The target was glutaredoxin from Enterobacteriaceae.

Target sequence: MKLYIYDHCPYCLKARMIFGLKNIPVELHVLLNDDAETPTRMVGQKQVPILQKDDSRYMPESMDIVHYVDKLDGKPLLTGKRSPCH

Starting nanobody sequence: DVQLVESGGGLVQPGGSLRLSCAASGFTHGINSMGWFRQAPGKEREFIGLIMLNVGMIFYAVSEKGRFTISRDNSKNTLYLQMNSLRPEDTAVYYCAATSQYRSSGVSENWFKYWGQGTLVTVSS

In silico complex, binder last:
């Protein structure tokens, strides 16, 4: 899997966090902060993080990536809620 | 360059409550997440939850079942773990952990770089 990010991106840290917590390897691809073309080609807008899954499909949205990666091994680590814990 | 010190551990009866503290010192302005882990005798270290400071989100382990609450004192660089309805199986050494400034490393196993020495919590009659 490949994870496309910008440097100093807080939402990208969420996606990297779940890979690190679950000990799942990922290739980090750091885009230039003014590179709008690459994200737009992948997901239709200038938005990171973007996960390229093993089937080559792109997944935007940091929390969608967190939940996807958390479930990959069949052993979810985090709660199923998408919002912050109250 | 970041130091973490846990406190507040001790002996508590089943059904009781305890609040753990973790004081961070050193180059703390680069910290972007802090979390709690525990290790019971003869078991692997278990994730409890974390806070991501820059996005203001808290994530809990699914096994936690809502008895524990993570919070932070913004003025003191202190992380808390409020533990309620304690059970004997909560007996463990509780560790605070932190991640500093994080640029481009694909670190799959070591999200947390800085660890405290731990504080012992014993839940027993």
């Amino acid at each position: 899997m490949k994870l496309y990010i910008y440097d100093h991106c807080p939402y990208c840290l969420k996606a990297r966090m779940i890979f690190g917590l679950k000990n799942i390897p990922v290739e980090l691809h750091v885009l230039l902060n003014d590179d709008a073309e690459t994200p737009t080609r992948m997901v239709g807008q200038k938005q990171v993080p973007i996960l390229q899954k093993d089937d080559s499909r792109y997944m935007p949205e940091s929390m969608d990536i967190v939940h996807y990666v958390d479930k990959l091994d069949g052993k979810p680590l985090l709660t199923g809620k998408r919002s912050p814990c109250h | 360059d970041v130091q973490l010190v846990e406190s507040g551990g001790g002996l508590v009866q089943p059904g009781g409550s305890l609040r753990l503290s973790c004081a961070a010192s050193g180059f703390t302005h680069g910290i972007n997440s802090m979390g709690w882990f525990r290790q019971a005798p003869g078991k692997e270290r278990e994730f409890i939850g974390l806070i991501m400071l820059n996005v203001g989100m808290i994530f809990y382990a699914v096994s936690e079942k809502g008895r524990f609450t993570i919070s932070r004192d913004n003025s003191k660089n202190t992380l808390y773990l409020q533990m309620n309805s304690l059970r004997p199986e909560d007996t463990a050494v509780y560790y605070c952990a932190a991640t500093s400034q994080y640029r481009s490393s694909g670190v799959s196993e070591n999200w947390f770089k800085y660890w405290g020495q731990g504080t012992l919590v014993t839940v027993s009659s």

All structures and binding outcomes described here were computed rather than measured.

## Round 1

The binder with L50F + V107L + E109R was predicted to bind far less avidly than the starting design, which remained the template, the best design so far. Its Leu50, in CDR2, had rested against the target's helical Met17 and Leu21, whereas in CDR3 Val107 had no stable partner and Glu109 only grazed target Gly20. The variant could not be placed reliably. Crowding by the larger Phe50 was one plausible cause, although the mutations were not separated.

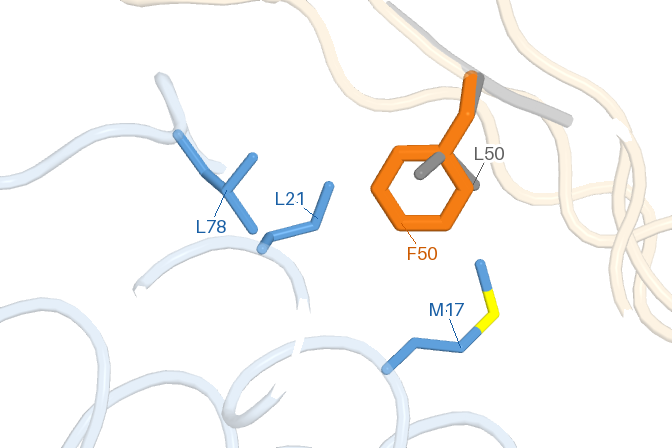
L50F beside target Met17, Leu21 and Leu78, with the old side chain in gray, the new one in orange and target residues in blue. In every panel, a dashed line is a polar contact in that particular model; some don't hold up in repeat predictions, and the text doesn't count them.

## Round 2

Computed binding strength for F59N + S104D + G106D was far lower than for the template, and no dependable binding mode emerged. In CDR2, Phe59 had covered target Met17, Met63 and Leu78, a hydrophobic patch poorly suited to a small, polar asparagine. The CDR3 residues Ser104 and Gly106 had lightly touched target Leu28 and nearby residues, where added charge may also have been costly.

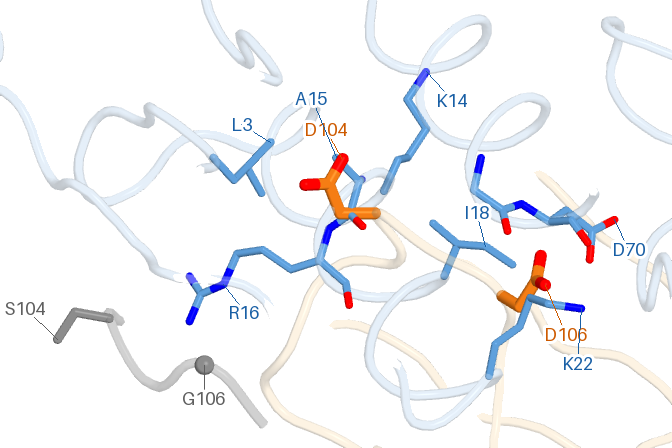
S104D + G106D superimposed on the template's pose, with target residues including Lys14, Arg16 and Lys22.

## Round 3

In the predictions, I58V + E109S was essentially neutral for binding, and it was not retained. Shortening Ile58 in CDR2 removed faint contacts with target Pro84 and Cys85. Ser109 brushed target Gly20, as the glutamate had, and also Asn23. Both positions appeared peripheral.

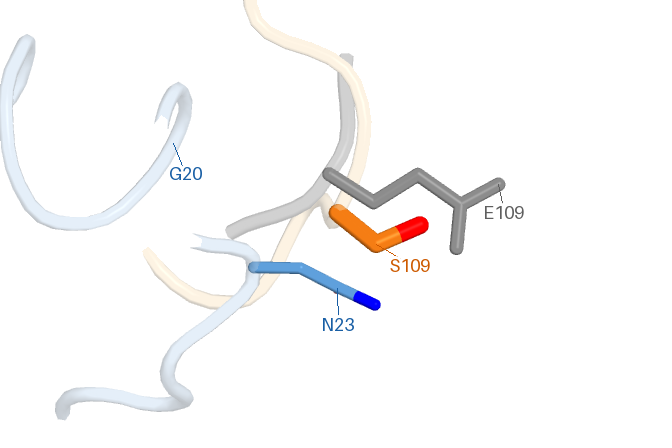
E109S near target Gly20 and Asn23.

## Round 4

The binder carrying M57L + V107L was expected to bind less avidly than the template and was set aside. Met57 in CDR2 had lain against target Lys14 and Met63, while binder Val107 lacked a consistent contact. A branched leucine may have fitted position 57 less well than flexible methionine, but the modelled complex was too uncertain to assign a cause.

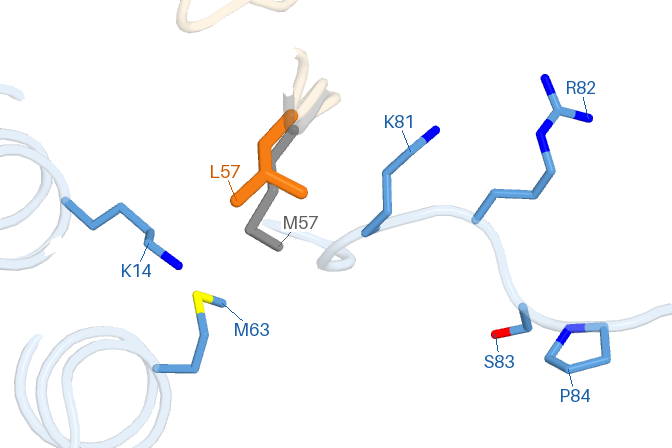
M57L with target Lys14, Met63 and Lys81 to Pro84.

## Round 5

Predicted binding strength for M57E was higher than for the template, and this variant became the new template. Glu57 gave up target Met63 but stayed against Lys14 and formed a salt bridge with it. Glutamate can lie along a lysine's hydrocarbon stem while pairing with its charged tip, which probably explained the gain. Elsewhere, binder Trp111 acquired a backbone hydrogen bond with target Gly20, and binder Val55 loosened from target Pro10.

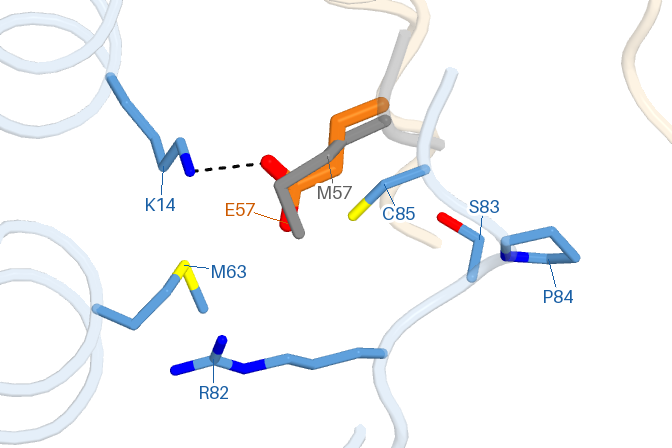
M57E with target Lys14, Met63 and Arg82 to Cys85.

## Round 6

As modelled, S104D made little difference to binding, so the template was kept. Ser104 had been seated against target Leu28, whereas Asp104 only skimmed target Arg16 and formed no salt bridge despite the complementary charge. Binder Val55 settled onto target Pro10 and Tyr11, possibly offsetting the lost contact.

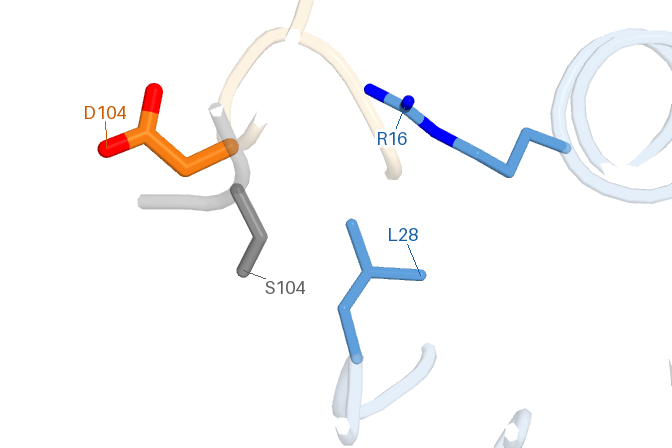
S104D near target Arg16 and Leu28.

## Round 7

The W111H binder was predicted to bind less avidly than the template and was not carried forward. Trp111 in CDR3 had spanned Arg16, Met17 and Gly20 on the target helix, with a main-chain hydrogen bond to Gly20. His111 retained only the packing against Gly20, and neighbouring Phe112 lost target Leu21. Glycine leaves a hollow on a helix surface, and the smaller imidazole presumably covered this area less completely than the indole.

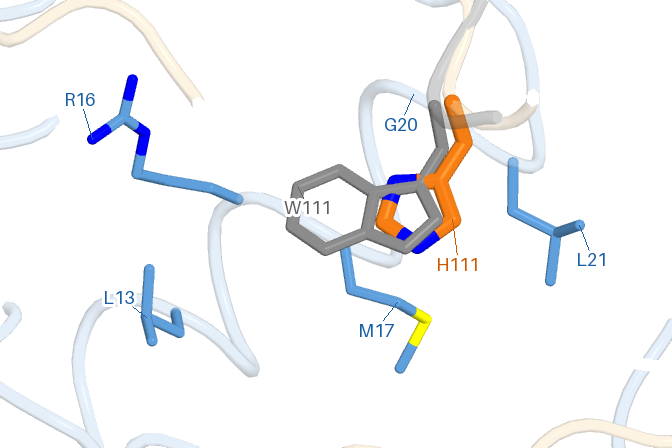
W111H against target Leu13, Arg16, Met17, Gly20 and Leu21.

## Round 8

Modelled binding strength for L50W + N54F + G106I fell far below that of the template, which was kept. Binder Leu50 had contacted target Met17 and Leu21, Asn54 had grazed Pro10 and Leu13, and Gly106 had shared a backbone hydrogen bond with Leu28. Every mutation added bulk, and no credible complex resulted. Tryptophan may have overfilled position 50, or isoleucine may have disfavoured a loop conformation accessible to glycine.

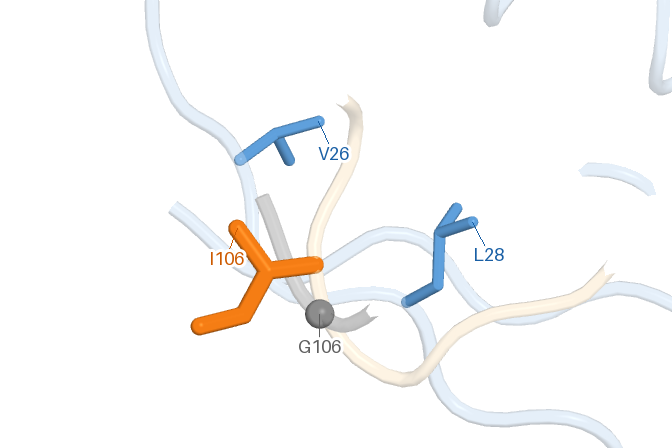
G106I beside target Val26 and Leu28.

## Round 9

S104L + W111Y amounted to a predicted loss for binding and was dropped. Leu104 leaned on target Arg16 instead of Leu28. Tyr111 covered target Met17, Gly20 and Leu21, but lacked the tryptophan's Arg16 contact and backbone bond to Gly20, and binder Phe112 again lost Leu21. Gains between binder Val55 and target Pro10, and binder Glu109 and target Asn23, apparently did not compensate. The resemblance to W111H pointed to the missing indole, without excluding a cost from Leu104.

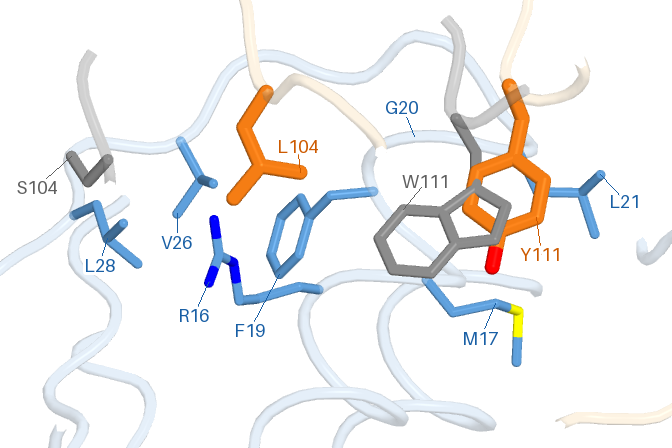
S104L + W111Y with target residues including Arg16, Met17, Gly20, Leu21 and Leu28.

## Round 10

The binder with Q101Y + W111K was expected to bind far less avidly than the template and was discarded. Its position on the target was unresolved. Gln101 in CDR3 had made no lasting contact, so the likelier cause was the removal of Trp111 from target Arg16, Met17 and Gly20. Lysine offered no flat ring and would have brought positive charge close to the arginine.

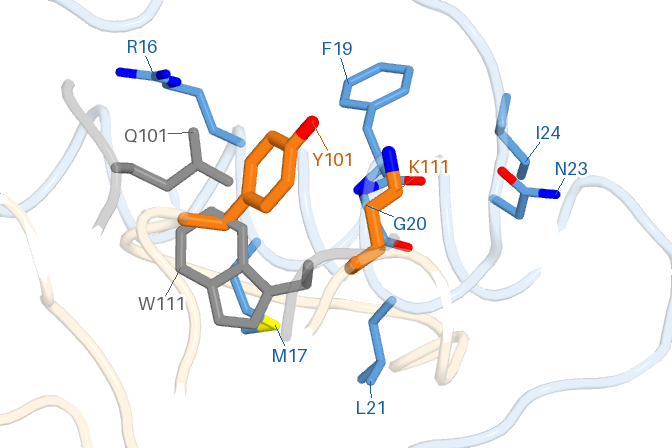
Q101Y + W111K superimposed on the template's pose, near target Arg16, Met17, Gly20 and Leu21.

## Round 11

Computed binding strength for V107A was about level with the template, which stayed unchanged. Val107 had only skirted target Pro25 and Val26, and alanine kept a faint contact with the latter, while binder Val55 regained target Pro10. The valine at position 107 seemed to contribute little.

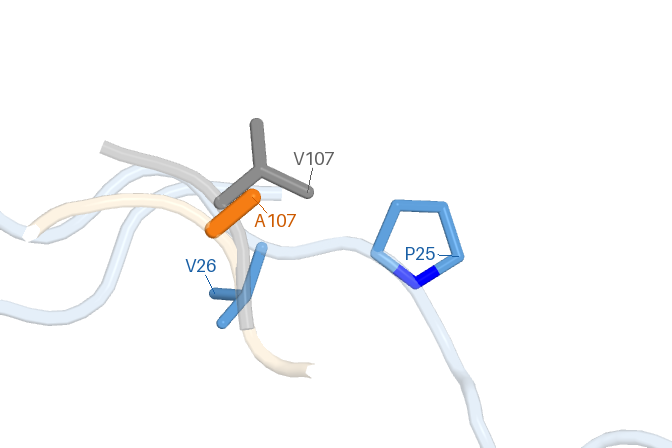
V107A near target Pro25 and Val26.

## Round 12

By prediction, V55L + S108Q was a gain for binding, and both mutations entered the template. In CDR2, Val55 had scarcely reached target Pro10 and His86, whereas the longer leucine lay against Pro10 and Tyr11. In CDR3, Ser108 had hovered at the edge of target residues 24 to 26. Gln108 hydrogen-bonded to both the backbone and side chain of target Arg16, rested on Arg16 and Leu28, and paired its backbone with that of Val26.

Greater reach plausibly helped at both sites, outweighing the lost backbone bond between binder Trp111 and target Gly20, but neither mutation was tested alone.

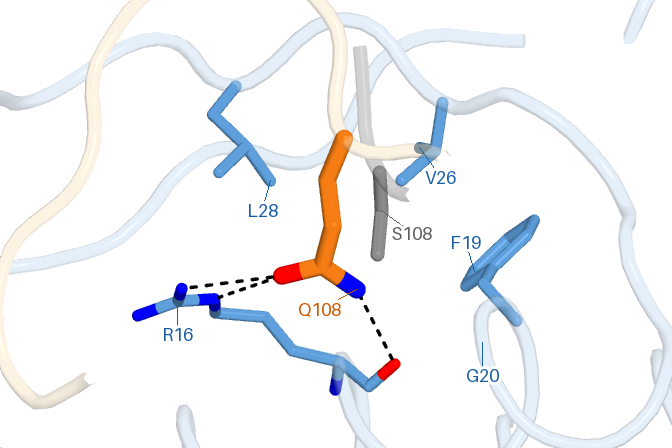
S108Q among target Arg16, Phe19, Gly20, Val26 and Leu28.

## Round 13

The G106L + W111I + F112V binder was predicted to bind far less avidly than the template and was not adopted. In CDR3, Gly106 had bonded to the backbone of target Leu28, Trp111 had covered Leu13, Arg16, Met17 and Gly20, and Phe112 had met Leu21. No trustworthy arrangement was obtained, perhaps because the mutations stripped aromatic surface from the loop while restricting its backbone.

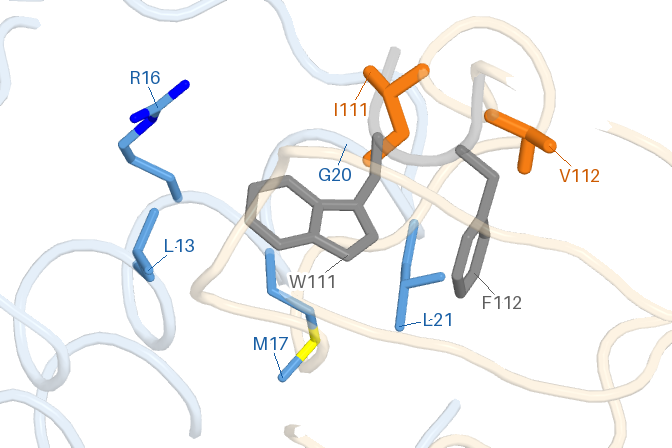
W111I + F112V superimposed on the template's pose, with target Leu13, Arg16, Met17, Gly20 and Leu21.

## Round 14

Modelled binding strength for I58V + Q101V + Y102F exceeded that of the template, which this variant replaced. Val58 lost marginal contacts with target Arg82 and Ser83, Val101 just reached target Arg16, and the ring at CDR3 position 102 exchanged a glancing contact with Arg16 for one with target His8. These weak contacts did not explain the improvement.

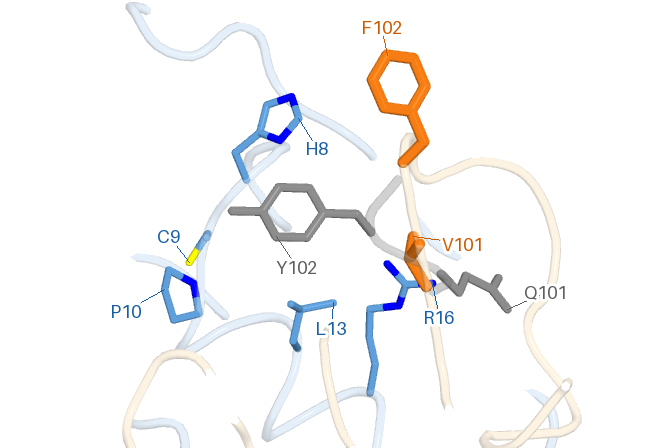
Q101V + Y102F near target His8, Cys9, Pro10, Leu13 and Arg16.

## Round 15

The reversion F102Y represented a computed gain for binding and was carried forward. Tyrosine touched target His8 as lightly as phenylalanine had, but binder Val101 now nestled against target Leu13, while binder Val107 eased away from target Pro25. The benefit may therefore have been indirect. With Tyr102 restored, the advance over the round 12 template rested on I58V + Q101V.

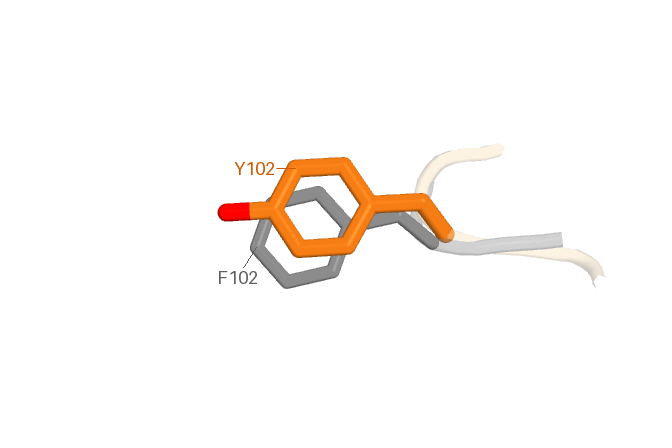
F102Y, with no target residue near enough to be drawn.

## Round 16

The binder with V107T was expected to bind about as avidly as the template, which was retained. Threonine kept the valine's slight contacts with target Val26 and Leu28 and also brushed Glu27. As with alanine, the tolerance suggested a position at the rim of the interface.

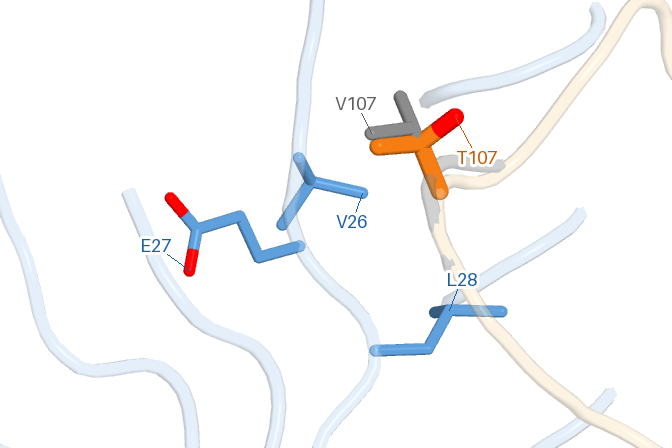
V107T beside target Val26, Glu27 and Leu28.

## Round 17

Predicted binding strength for L50E + N54D + F59Y was far lower than for the template, and the variant was rejected. Binder Leu50 had sat against target Met17, Asn54 against Pro10, and Phe59 against Lys14, Met17, Met63 and Leu78. The variant had no well-defined placement. Burying carboxylates against nonpolar residues is costly, which made the acidic mutations plausible causes, though neither was isolated.

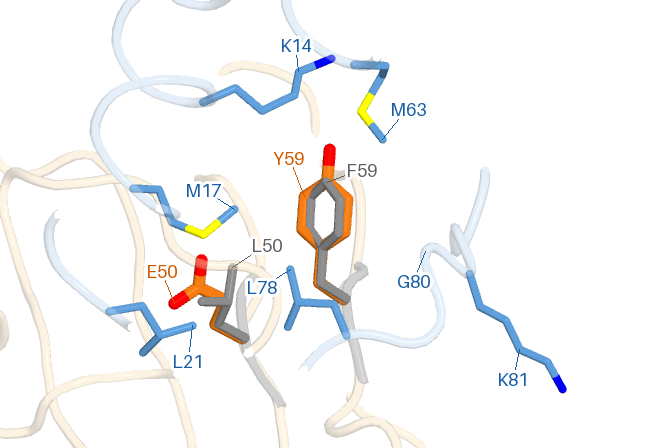
L50E + F59Y superimposed on the template's pose, with target residues including Lys14, Met17, Leu21, Met63 and Leu78.

## Round 18

W111I alone was a large predicted loss for binding, and the template kept its tryptophan. Ile111 still met target Met17 and Gly20 but lost Leu13, Arg16 and the backbone bond to Gly20. Binder Glu57 also ceased to pack against target Lys14, and binder Ser104 lost a backbone hydrogen bond to target Asp7. A compact, branched side chain apparently could not span the helix face as the indole did.

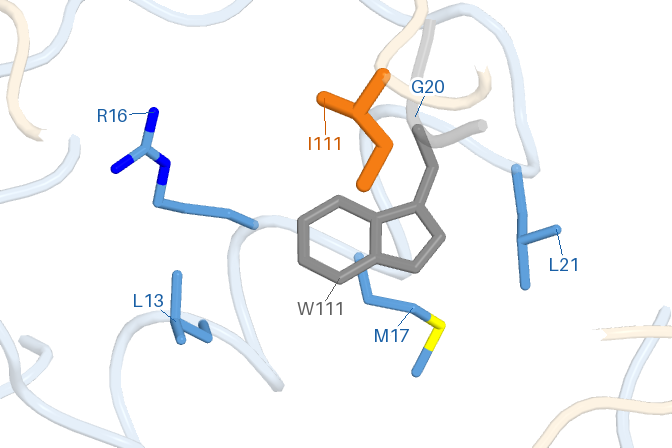
W111I against target Leu13, Arg16, Met17, Gly20 and Leu21.

## Round 19

The F59Y binder was predicted to bind about as avidly as the template and did not replace it. Tyr59 preserved the contacts with target Met17, Met63 and Leu78 and traded Lys14 for Lys81, while binder Glu57 lost its packing against Lys14. Either aromatic ring seemed to suit this patch, implying that the loss in round 17 arose mainly from L50E, N54D or both.

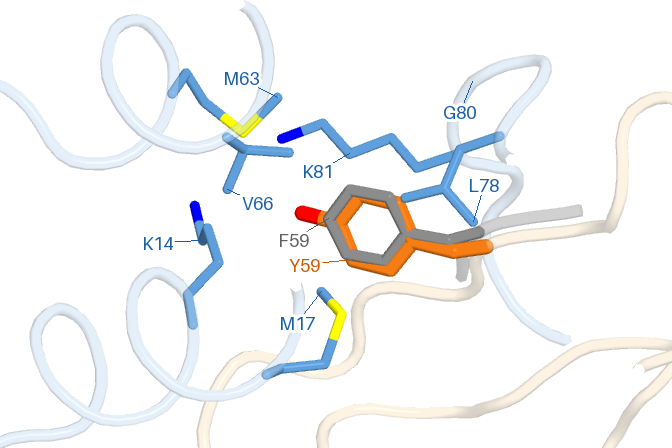
F59Y with target residues including Lys14, Met17, Met63, Leu78 and Lys81.

## The final design and the target's preferences

The best design was the round 15 template, which carried V55L + M57E + I58V + Q101V + S108Q. It was predicted to bind far better than the starting nanobody, with a confidently modelled interface.

Final sequence: DVQLVESGGGLVQPGGSLRLSCAASGFTHGINSMGWFRQAPGKEREFIGLIMLNLGEVFYAVSEKGRFTISRDNSKNTLYLQMNSLRPEDTAVYYCAATSVYRSSGVQENWFKYWGQGTLVTVSS

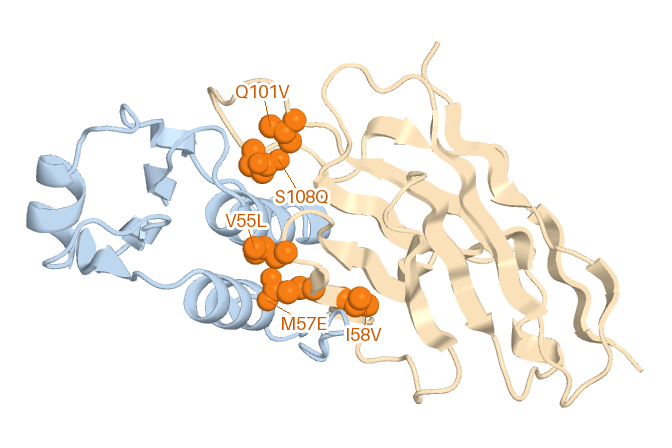
The final complex, with the target in pale blue, the binder in pale orange and side chains that differ from the start as orange spheres.

The predictions favoured a binder that covered the target helix from Pro10 to Leu21, and the adjoining Met63, Leu77 and Leu78, with hydrophobic side chains. The clearest preference was for tryptophan at binder position 111, accompanied by an aromatic ring at 59 and leucine at 50. Binder Phe47, Met52, Leu55, Val101 and Phe112 extended this surface, and framework Tyr60 and Val62 bonded to the backbone of target Thr79 and Leu77.

Around that core, the favoured designs placed glutamate at 57 opposite target Lys14, glutamine at 108 within hydrogen-bonding reach of target Arg16, and glycine at 106 against the backbone of target Leu28. Binder positions 58, 104, 107 and 109 tolerated modest changes. The predictions argued most directly against replacing Trp111 and, on the evidence of combined mutations only, against bulk or charge at 50, 54 and 106 or a small polar residue at 59.